# Reading a nanobody interface on ribosomal protein L9, mutation by mutation

The surface this nanobody covers on 50S ribosomal protein L9 from Mycoplasmatota spans one face of a helix, the strands beside it and a few neighboring loop residues. CDR1 and CDR2 rest on the helix, while CDR3 runs along a strand and reaches both the helix and the loops.

Target sequence: MKKLKSEIDGKKVTLGIQIGQDGKLFGAVTTKQIVEAFEQVHHILIDKKKVELSSDINSVGIYTATVQLHKDIKAQFEVHIIEK

Starting nanobody: QVQLVESGGGLVQAGGSLRLSCAASGRTYIIFAMGWFRQAQGKEREFVATIRLVSGSTYYTNSVKGRFTISRDDATNTVYLQMNSLKPEDTAIYYCAALELYLVGPARYRDDYDYWGQGTQVTVSS

Computed backbone of the complex, before any changes:
Amino acid sequence: MKKLKSEIDGKKVTLGIQIGQDGKLFGAVTTKQIVEAFEQVHHILIDKKKVELSSDINSVGIYTATVQLHKDIKAQFEVHIIEK
Amino acid sequence: QVQLVESGGGLVQAGGSLRLSCAASGRTYIIFAMGWFRQAQGKEREFVATIRLVSGSTYYTNSVKGRFTISRDDATNTVYLQMNSLKPEDTAIYYCAALELYLVGPARYRDDYDYWGQGTQVTVSS
């Protein structure tokens, strides 16, 4: 678990999203999508049920995801949301 | 950096079936989704189907739902479009496309895609 923490910590994943006519995100950004993108880029499987976001994703920007790997072990990575 | 080559097009009678293939080569590890578009003579290129390469999630334009199936072969970086119950209005050049950014929501617009194949002709006779 501590070895897996070091492999996740400090990584980033980028997701593109379309912006609606009112400037809001077109659709929701879910932990399933974040984990899927992370797996494809970094080849690390993460249980989406163990992931918490720093805040709801309502706009483009940089967010922090926290992964509960074990009772006393957490890892963090960045989620970059950009307009496509 | 990514090349796409379509194959499997041809002439078929209405009601028939064809399977299109799209082989990806080059930096294929950067591809998040692959899809099919088509362009009938005198018309704009239109979306047909897309598949996310990790999850296998699919999305189809309404006019092909239930008749066309997009699928992938992880081992060969190849996607397929199985086209059943073909109609004359399915006649078009079919283009494979690839997207190198994880897009939230289905990638259903031409401008979502970064790489394009040369196309394969599908002709459905009545």
């Amino acid at each position: 678990m501590k070895k897996l923490k070091s492999e996740i910590d400090g990584k980033k994943v980028t997701l593109g999203i379309q912006i609606g006519q009112d400037g809001k995100l077109f659709g929701a950004v879910t932990t399933k999508q974040i984990v899927e993108a992370f797996e494809q880029v970094h080849h690390i499987l993460i249980d989406k049920k163990k992931v918490e976001l720093s805040s709801d994703i309502n706009s483009v920007g940089i967010y922090t995801a926290t992964v509960q790997l074990h009772k006393d072990i957490k890892a963090q990575f960045e989620v970059h949301i950009i307009e496509k | 950096q990514v090349q796409l080559v379509e194959s499997g097009g041809g002439l078929v009678q209405a009601g028939g079936s064809l399977r299109l293939s799209c082989a990806a080569s080059g930096r294929t590890y950067i591809i998040f989704a692959m899809g099919w578009f088509r362009q009938a003579q005198g018309k704009e290129r239109e979306f047909v189907a897309t598949i996310r390469l990790v999850s296998g999630s699919t999305y189809y334009t309404n006019s092909v739902k239930g008749r066309f199936t997009i699928s992938r072969d992880d081992a060969t970086n190849t996607v397929y479009l199985q086209m059943n119950s073909l109609k004359p209005e399915d006649t078009a050049i079919y283009y494979c496309a690839a997207l190198e950014l994880y897009l939230v929501g289905p990638a259903r617009y031409r401008d979502d895609y970064d790489y394009w194949g040369q196309g394969t002709q599908v002709t459905v006779s009545s």

Residues are numbered sequentially along each chain, without an antibody numbering scheme. All structures and binding effects here are model predictions, not experimental findings. Each step mutates the parent sequence, meaning the best design so far.

## Step 1: F32→R

When it comes to F32→R, predicted binding gets worse. In CDR1, F32 lies against the target's helix residues A37, Q40 and V41, and with arginine the model cannot place the nanobody reliably. A charged side chain probably suits this largely nonpolar patch poorly, and F32 stays.

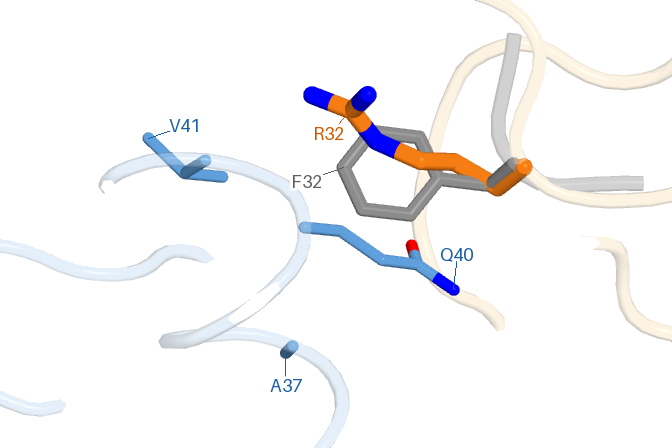
F32→R near target A37, Q40 and V41, with the old side chain gray, the new one orange and target residues blue. Throughout, dashed lines are the polar contacts of just the one model drawn; the text goes by what most predictions agree on, which may be fewer bonds.

## Step 2: F32→L

The F32→L variant is predicted to bind about as well as the parent sequence. Leucine still touches the target's Q40 and V41, loses A37, and hydrogen-bonds to Q40 through its backbone. Elsewhere, the nanobody's I31 gives up its backbone bond to Q40, and its D114 loses a salt bridge to target K84. Hydrophobic character seems to matter more here than a ring, but with no gain, F32 remains.

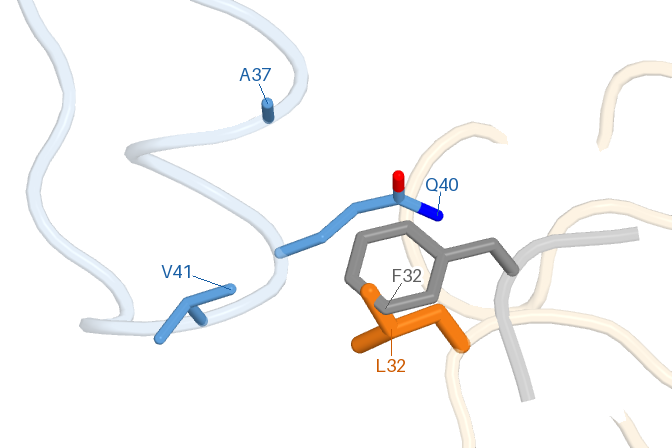
F32→L beside target A37, Q40 and V41.

## Step 3: Y102→G

In our computational screen, Y102→G is predicted to weaken binding sharply. This CDR3 tyrosine bridges strand and helix: it contacts the target's L15, Q33, E36 and A37, hydrogen-bonds to E36, and pairs backbone to backbone with G16. The glycine variant has no dependable pose, plausibly because it removes all that side-chain contact and loosens the loop. Y102 is retained.

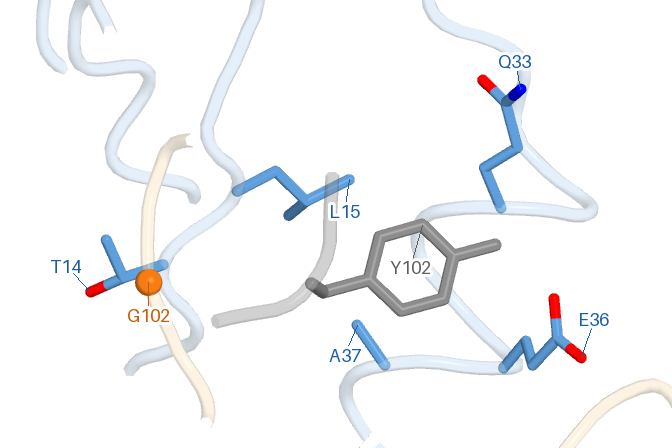
Y102→G, laid onto the earlier design's pose, with target T14, L15, Q33, E36 and A37.

## Step 4: S55→F

The expected effect of S55→F is weaker binding. In CDR2, S55 hydrogen-bonds to the target's E36 through both side chain and backbone. With phenylalanine the modelled complex becomes uncertain, perhaps because a bulky ring replaces a hydroxyl next to a carboxylate. Serine stays.

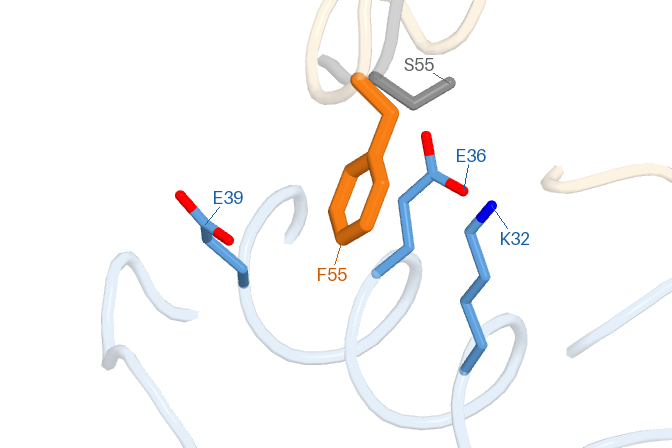
S55→F near target K32, E36 and E39.

## Step 5: V54→Y

Engineered into the parent sequence, V54→Y tightens predicted binding. The CDR2 valine rests against the target's E36, E39 and Q40 but offers these polar residues no side-chain hydrogen bond. Tyrosine keeps the contact with Q40 and bonds to E39, so a broad ring with a polar tip appears to fit this helix face better. Y54 joins the parent sequence.

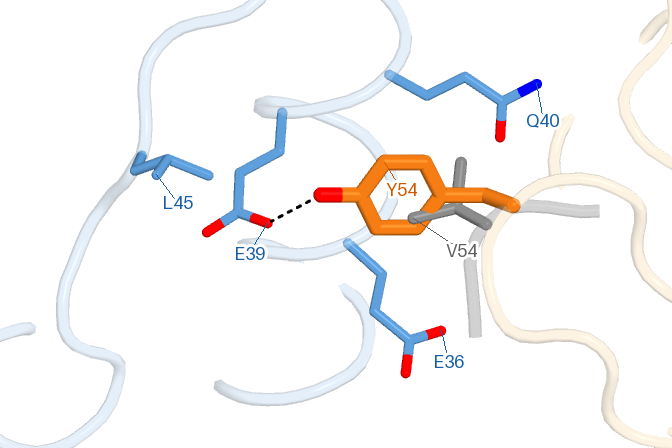
V54→Y with target E36, E39, Q40 and L45.

## Step 6: L103→Y

On the matter of L103→Y, predicted binding suffers badly. In CDR3, L103 sits against the target's G16 and K84, and tyrosine leaves the nanobody without a well-defined position. The rigid ring may be the wrong shape to lie so close to the strand, and leucine is kept.

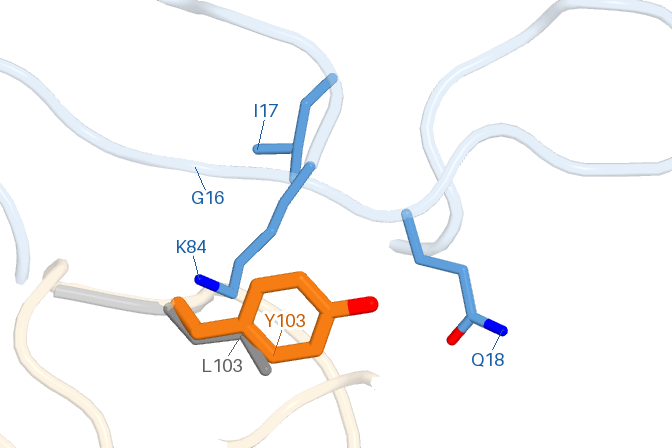
L103→Y beside target G16, I17, Q18 and K84.

## Step 7: V104→Y

With V104→Y, modelled binding gets much worse. This CDR3 valine nestles against the target's L15, I17 and Q33 while its backbone pairs with G16. No trustworthy pose emerges for tyrosine, which could crowd the site and push the paired backbones apart. V104 stays.

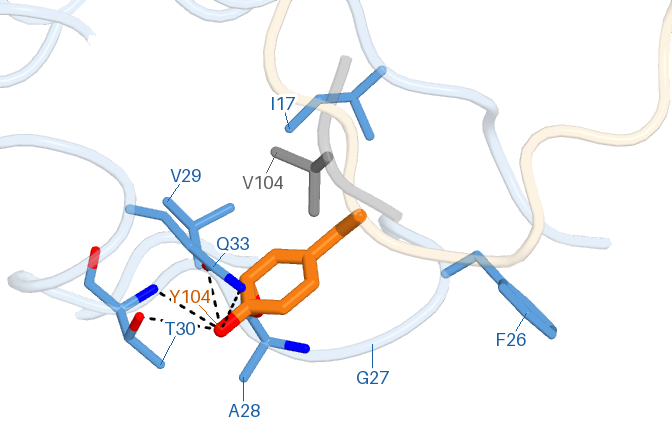
V104→Y among target I17, F26, A28, V29 and Q33.

## Step 8: L103→T

The L103→T variant is predicted to bind far more weakly. The model again fails to settle on a complex once the leucine covering target G16 and K84 is gone. Since both a larger and a smaller hydroxyl-bearing residue fare badly, the site seems to favor leucine's size and nonpolar shape. The mutation is dropped.

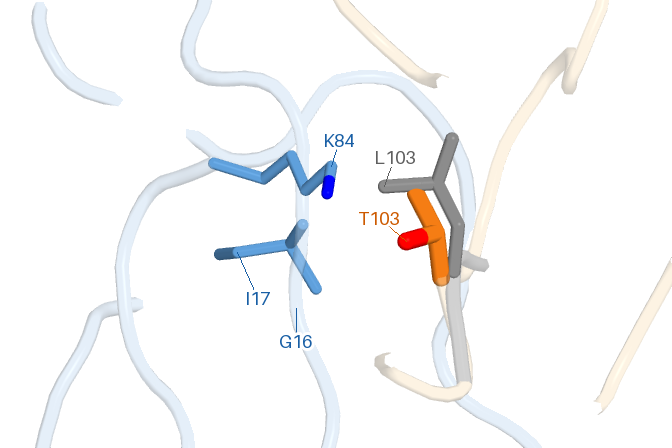
L103→T near target G16, I17 and K84.

## Step 9: D112→T

Our screen predicts that D112→T leaves binding essentially unchanged. In CDR3, D112 hydrogen-bonds to the target's Q18 and, through its backbone, to K84. Threonine keeps only the Q18 bond, while the nanobody's V104 picks up contact with target V29. A negative charge looks dispensable here, but the parent sequence keeps D112.

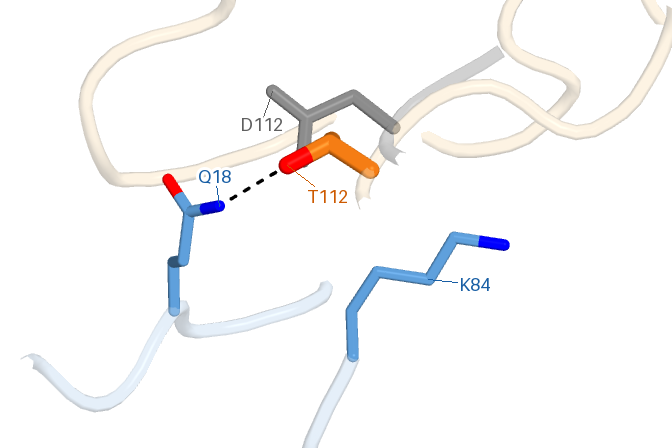
D112→T with target Q18 and K84.

## Step 10: L99→E

The expected effect of L99→E is that binding gets weaker. L99 in CDR3 only grazes the target's K84, and glutamate forms no lasting contact with the target despite that nearby positive charge. The nanobody's F32 and V104 even gain contacts, with target A37 and V29 respectively, so the contacts do not explain the decline. L99 remains.

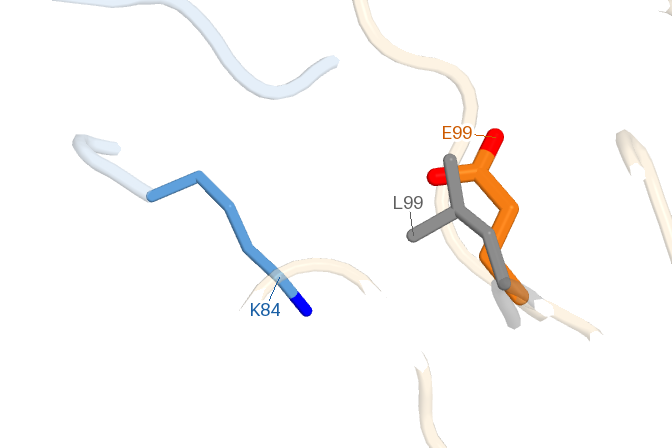
L99→E near target K84.

## Step 11: Y109→R

Introduced into the parent sequence, Y109→R strengthens modelled binding. The CDR3 tyrosine leans on the target's Q18. Arginine preserves that contact and also hydrogen-bonds to the backbone of K84, the last residue of the target chain shown. Its long reach and hydrogen-bond donors may account for the gain, and R109 is carried forward.

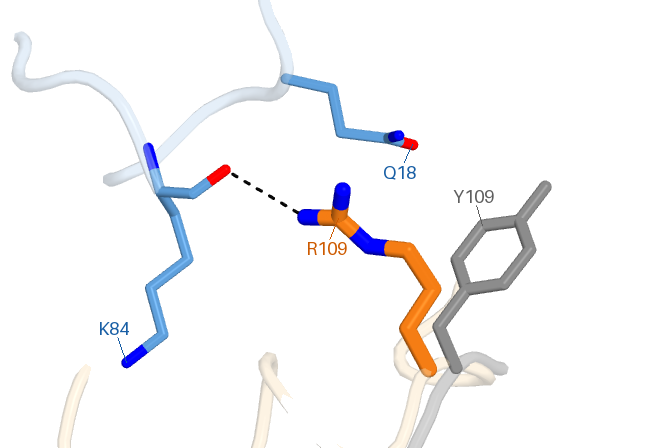
Y109→R beside target Q18 and K84.

## Step 12: V104→P

As for V104→P, computed binding suffers severely. Valine's side chain meets the target's L15, I17 and Q33, and its backbone bonds to G16; with proline, the placement of the nanobody is in doubt. Proline has no backbone NH and bends the chain, so it probably disrupts the pairing that tyrosine may have crowded. Valine is retained.

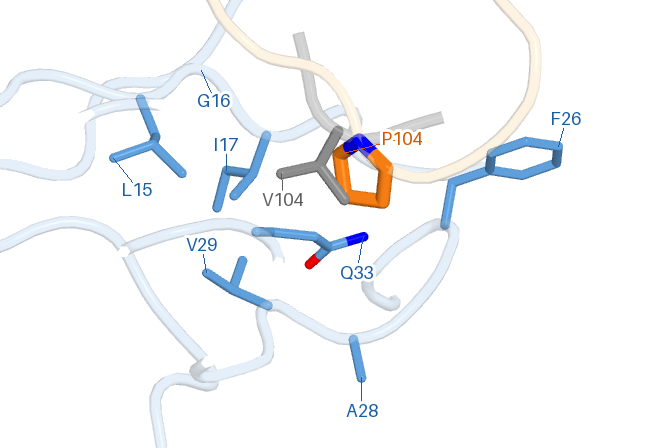
V104→P with target L15, G16, I17, V29 and Q33.

## Step 13: Y54→H

When it comes to Y54→H, predicted binding gets worse. In the current parent sequence, Y54 touches the target's E36, E39 and Q40 and hydrogen-bonds to E39. Histidine keeps the bond and the contact with E39 and Q40, but no longer reaches E36. Tyrosine's advantage over both valine and histidine may lie in combining a larger surface with that bond, and Y54 stays.

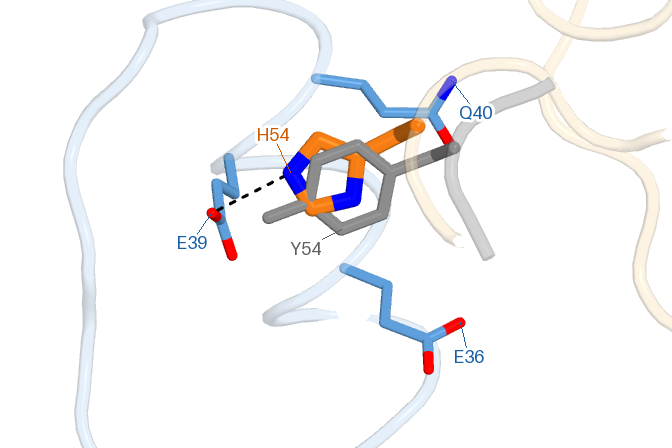
Y54→H against target E36, E39 and Q40.

## Step 14: L101→E

The L101→E variant is expected to bind much more weakly. In CDR3, L101 covers the target's T14, G16, I82 and K84. Glutamate merely brushes T14, I82 and K84, and the nanobody's F32 loses contact with target V41. The patch appears to favor hydrophobic cover over a charge partner for K84, so leucine remains.

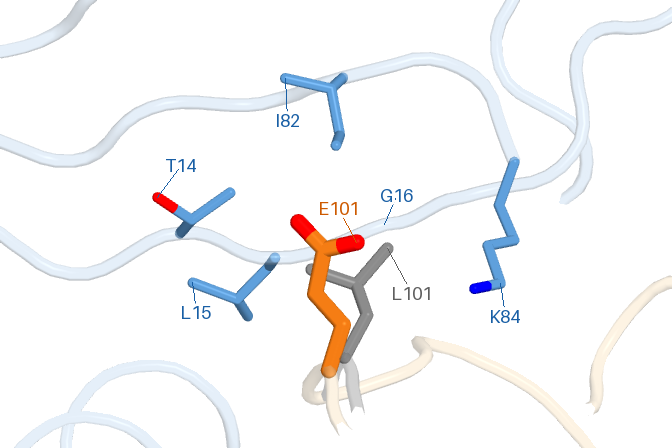
L101→E over target T14, L15, G16, I82 and K84.

## Step 15: Y102→L

In the computational screen, Y102→L is predicted to weaken binding greatly. Leucine preserves the backbone pairing with target G16 and the contacts with L15, Q33 and A37, but loses both the contact and the hydrogen bond with E36.

The rest of the nanobody shifts too. Y54 leaves target Q40 and V104 leaves L15, while F32, L99 and V104 gain A37, K84 and V29 respectively. Taken with the glycine result, this suggests that the position needs tyrosine's ring and its reach to E36. Y102 is kept.

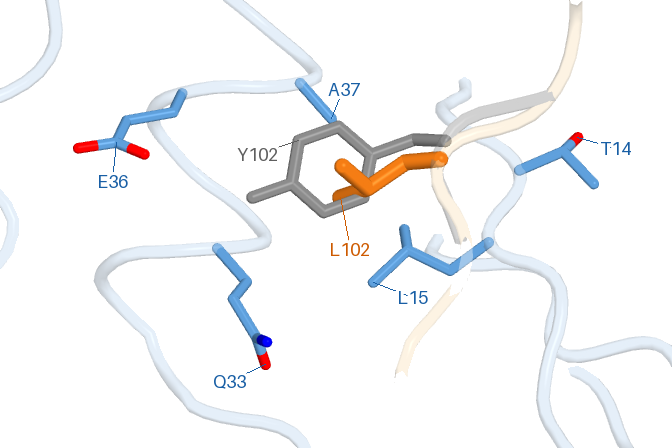
Y102→L with target T14, L15, Q33, E36 and A37.

## Step 16: G105→Q

The predicted effect of G105→Q is much stronger binding. The CDR3 glycine has no consistent contact with the target, whereas glutamine lies against Q18 and hydrogen-bonds to the backbones of Q18 and F26. Next door, the nanobody's V104 gains contact with target V29 and trades its packing against Q33 for a backbone hydrogen bond to it.

An amide can both donate and accept hydrogen bonds, which suits exposed loop backbone, and replacing glycine may also steady CDR3. Q105 enters the parent sequence.

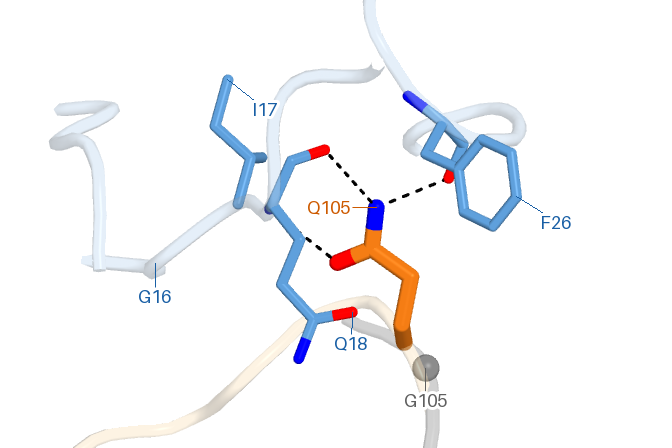
G105→Q near target G16, I17, Q18 and F26.

## Step 17: D112→E

Built into the parent sequence, D112→E loosens predicted binding. Aspartate hydrogen-bonds to the target's Q18, but the longer glutamate only skims Q18 and K84. Since threonine kept that bond and was tolerated, length seems to matter more than charge. D112 stays.

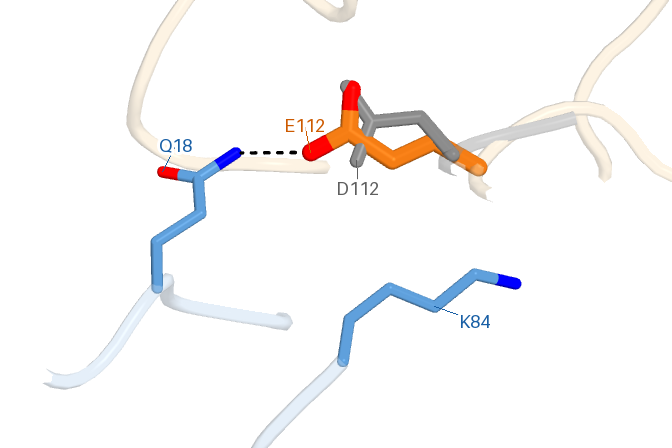
D112→E beside target Q18 and K84.

## The resulting design

The best design carries V54→Y + Y109→R + G105→Q. It is predicted to bind far better than the starting nanobody, and its interface is modelled with confidence.

Final sequence: QVQLVESGGGLVQAGGSLRLSCAASGRTYIIFAMGWFRQAQGKEREFVATIRLYSGSTYYTNSVKGRFTISRDDATNTVYLQMNSLKPEDTAIYYCAALELYLVQPARRRDDYDYWGQGTQVTVSS

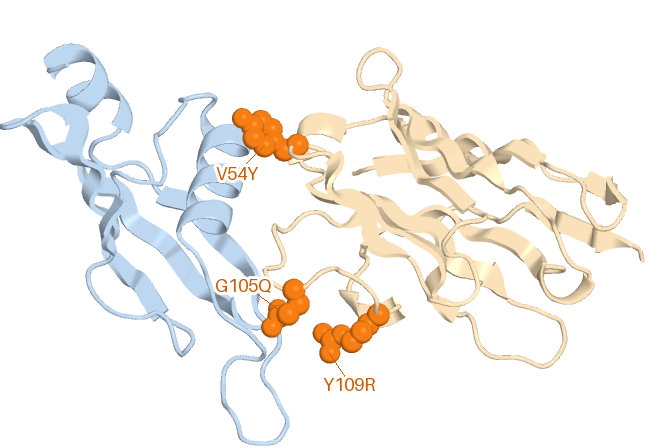
The final complex, with the target pale blue, the nanobody pale orange and the side chains of V54→Y + Y109→R + G105→Q as orange spheres.

## What this target wants from a binder

The predictions favor a hydrophobic CDR3 core, L101 through V104, with the backbones of Y102 and V104 paired to target G16. They prefer leucine at 101 and 103, a compact valine at 104, and a tyrosine at 102 that reaches target E36. Every substitution tried in this stretch carries a large predicted cost.

On the target's helix, they favor a nonpolar residue at nanobody position 32, a large hydrogen-bonding ring at 54 facing E39, and serine over phenylalanine at 55. Around target Q18, they favor glutamine at 105 to engage loop backbone, a short polar residue at 112 and arginine at 109, although that arginine's bond to K84 is absent from the final model.

The changes to avoid, by these predictions, are arginine at 32, glutamate at 99, 101 or 112, extra bulk at 103 or 104, and proline where the backbones pair. The modelled gains come from polar reach added around a core left intact.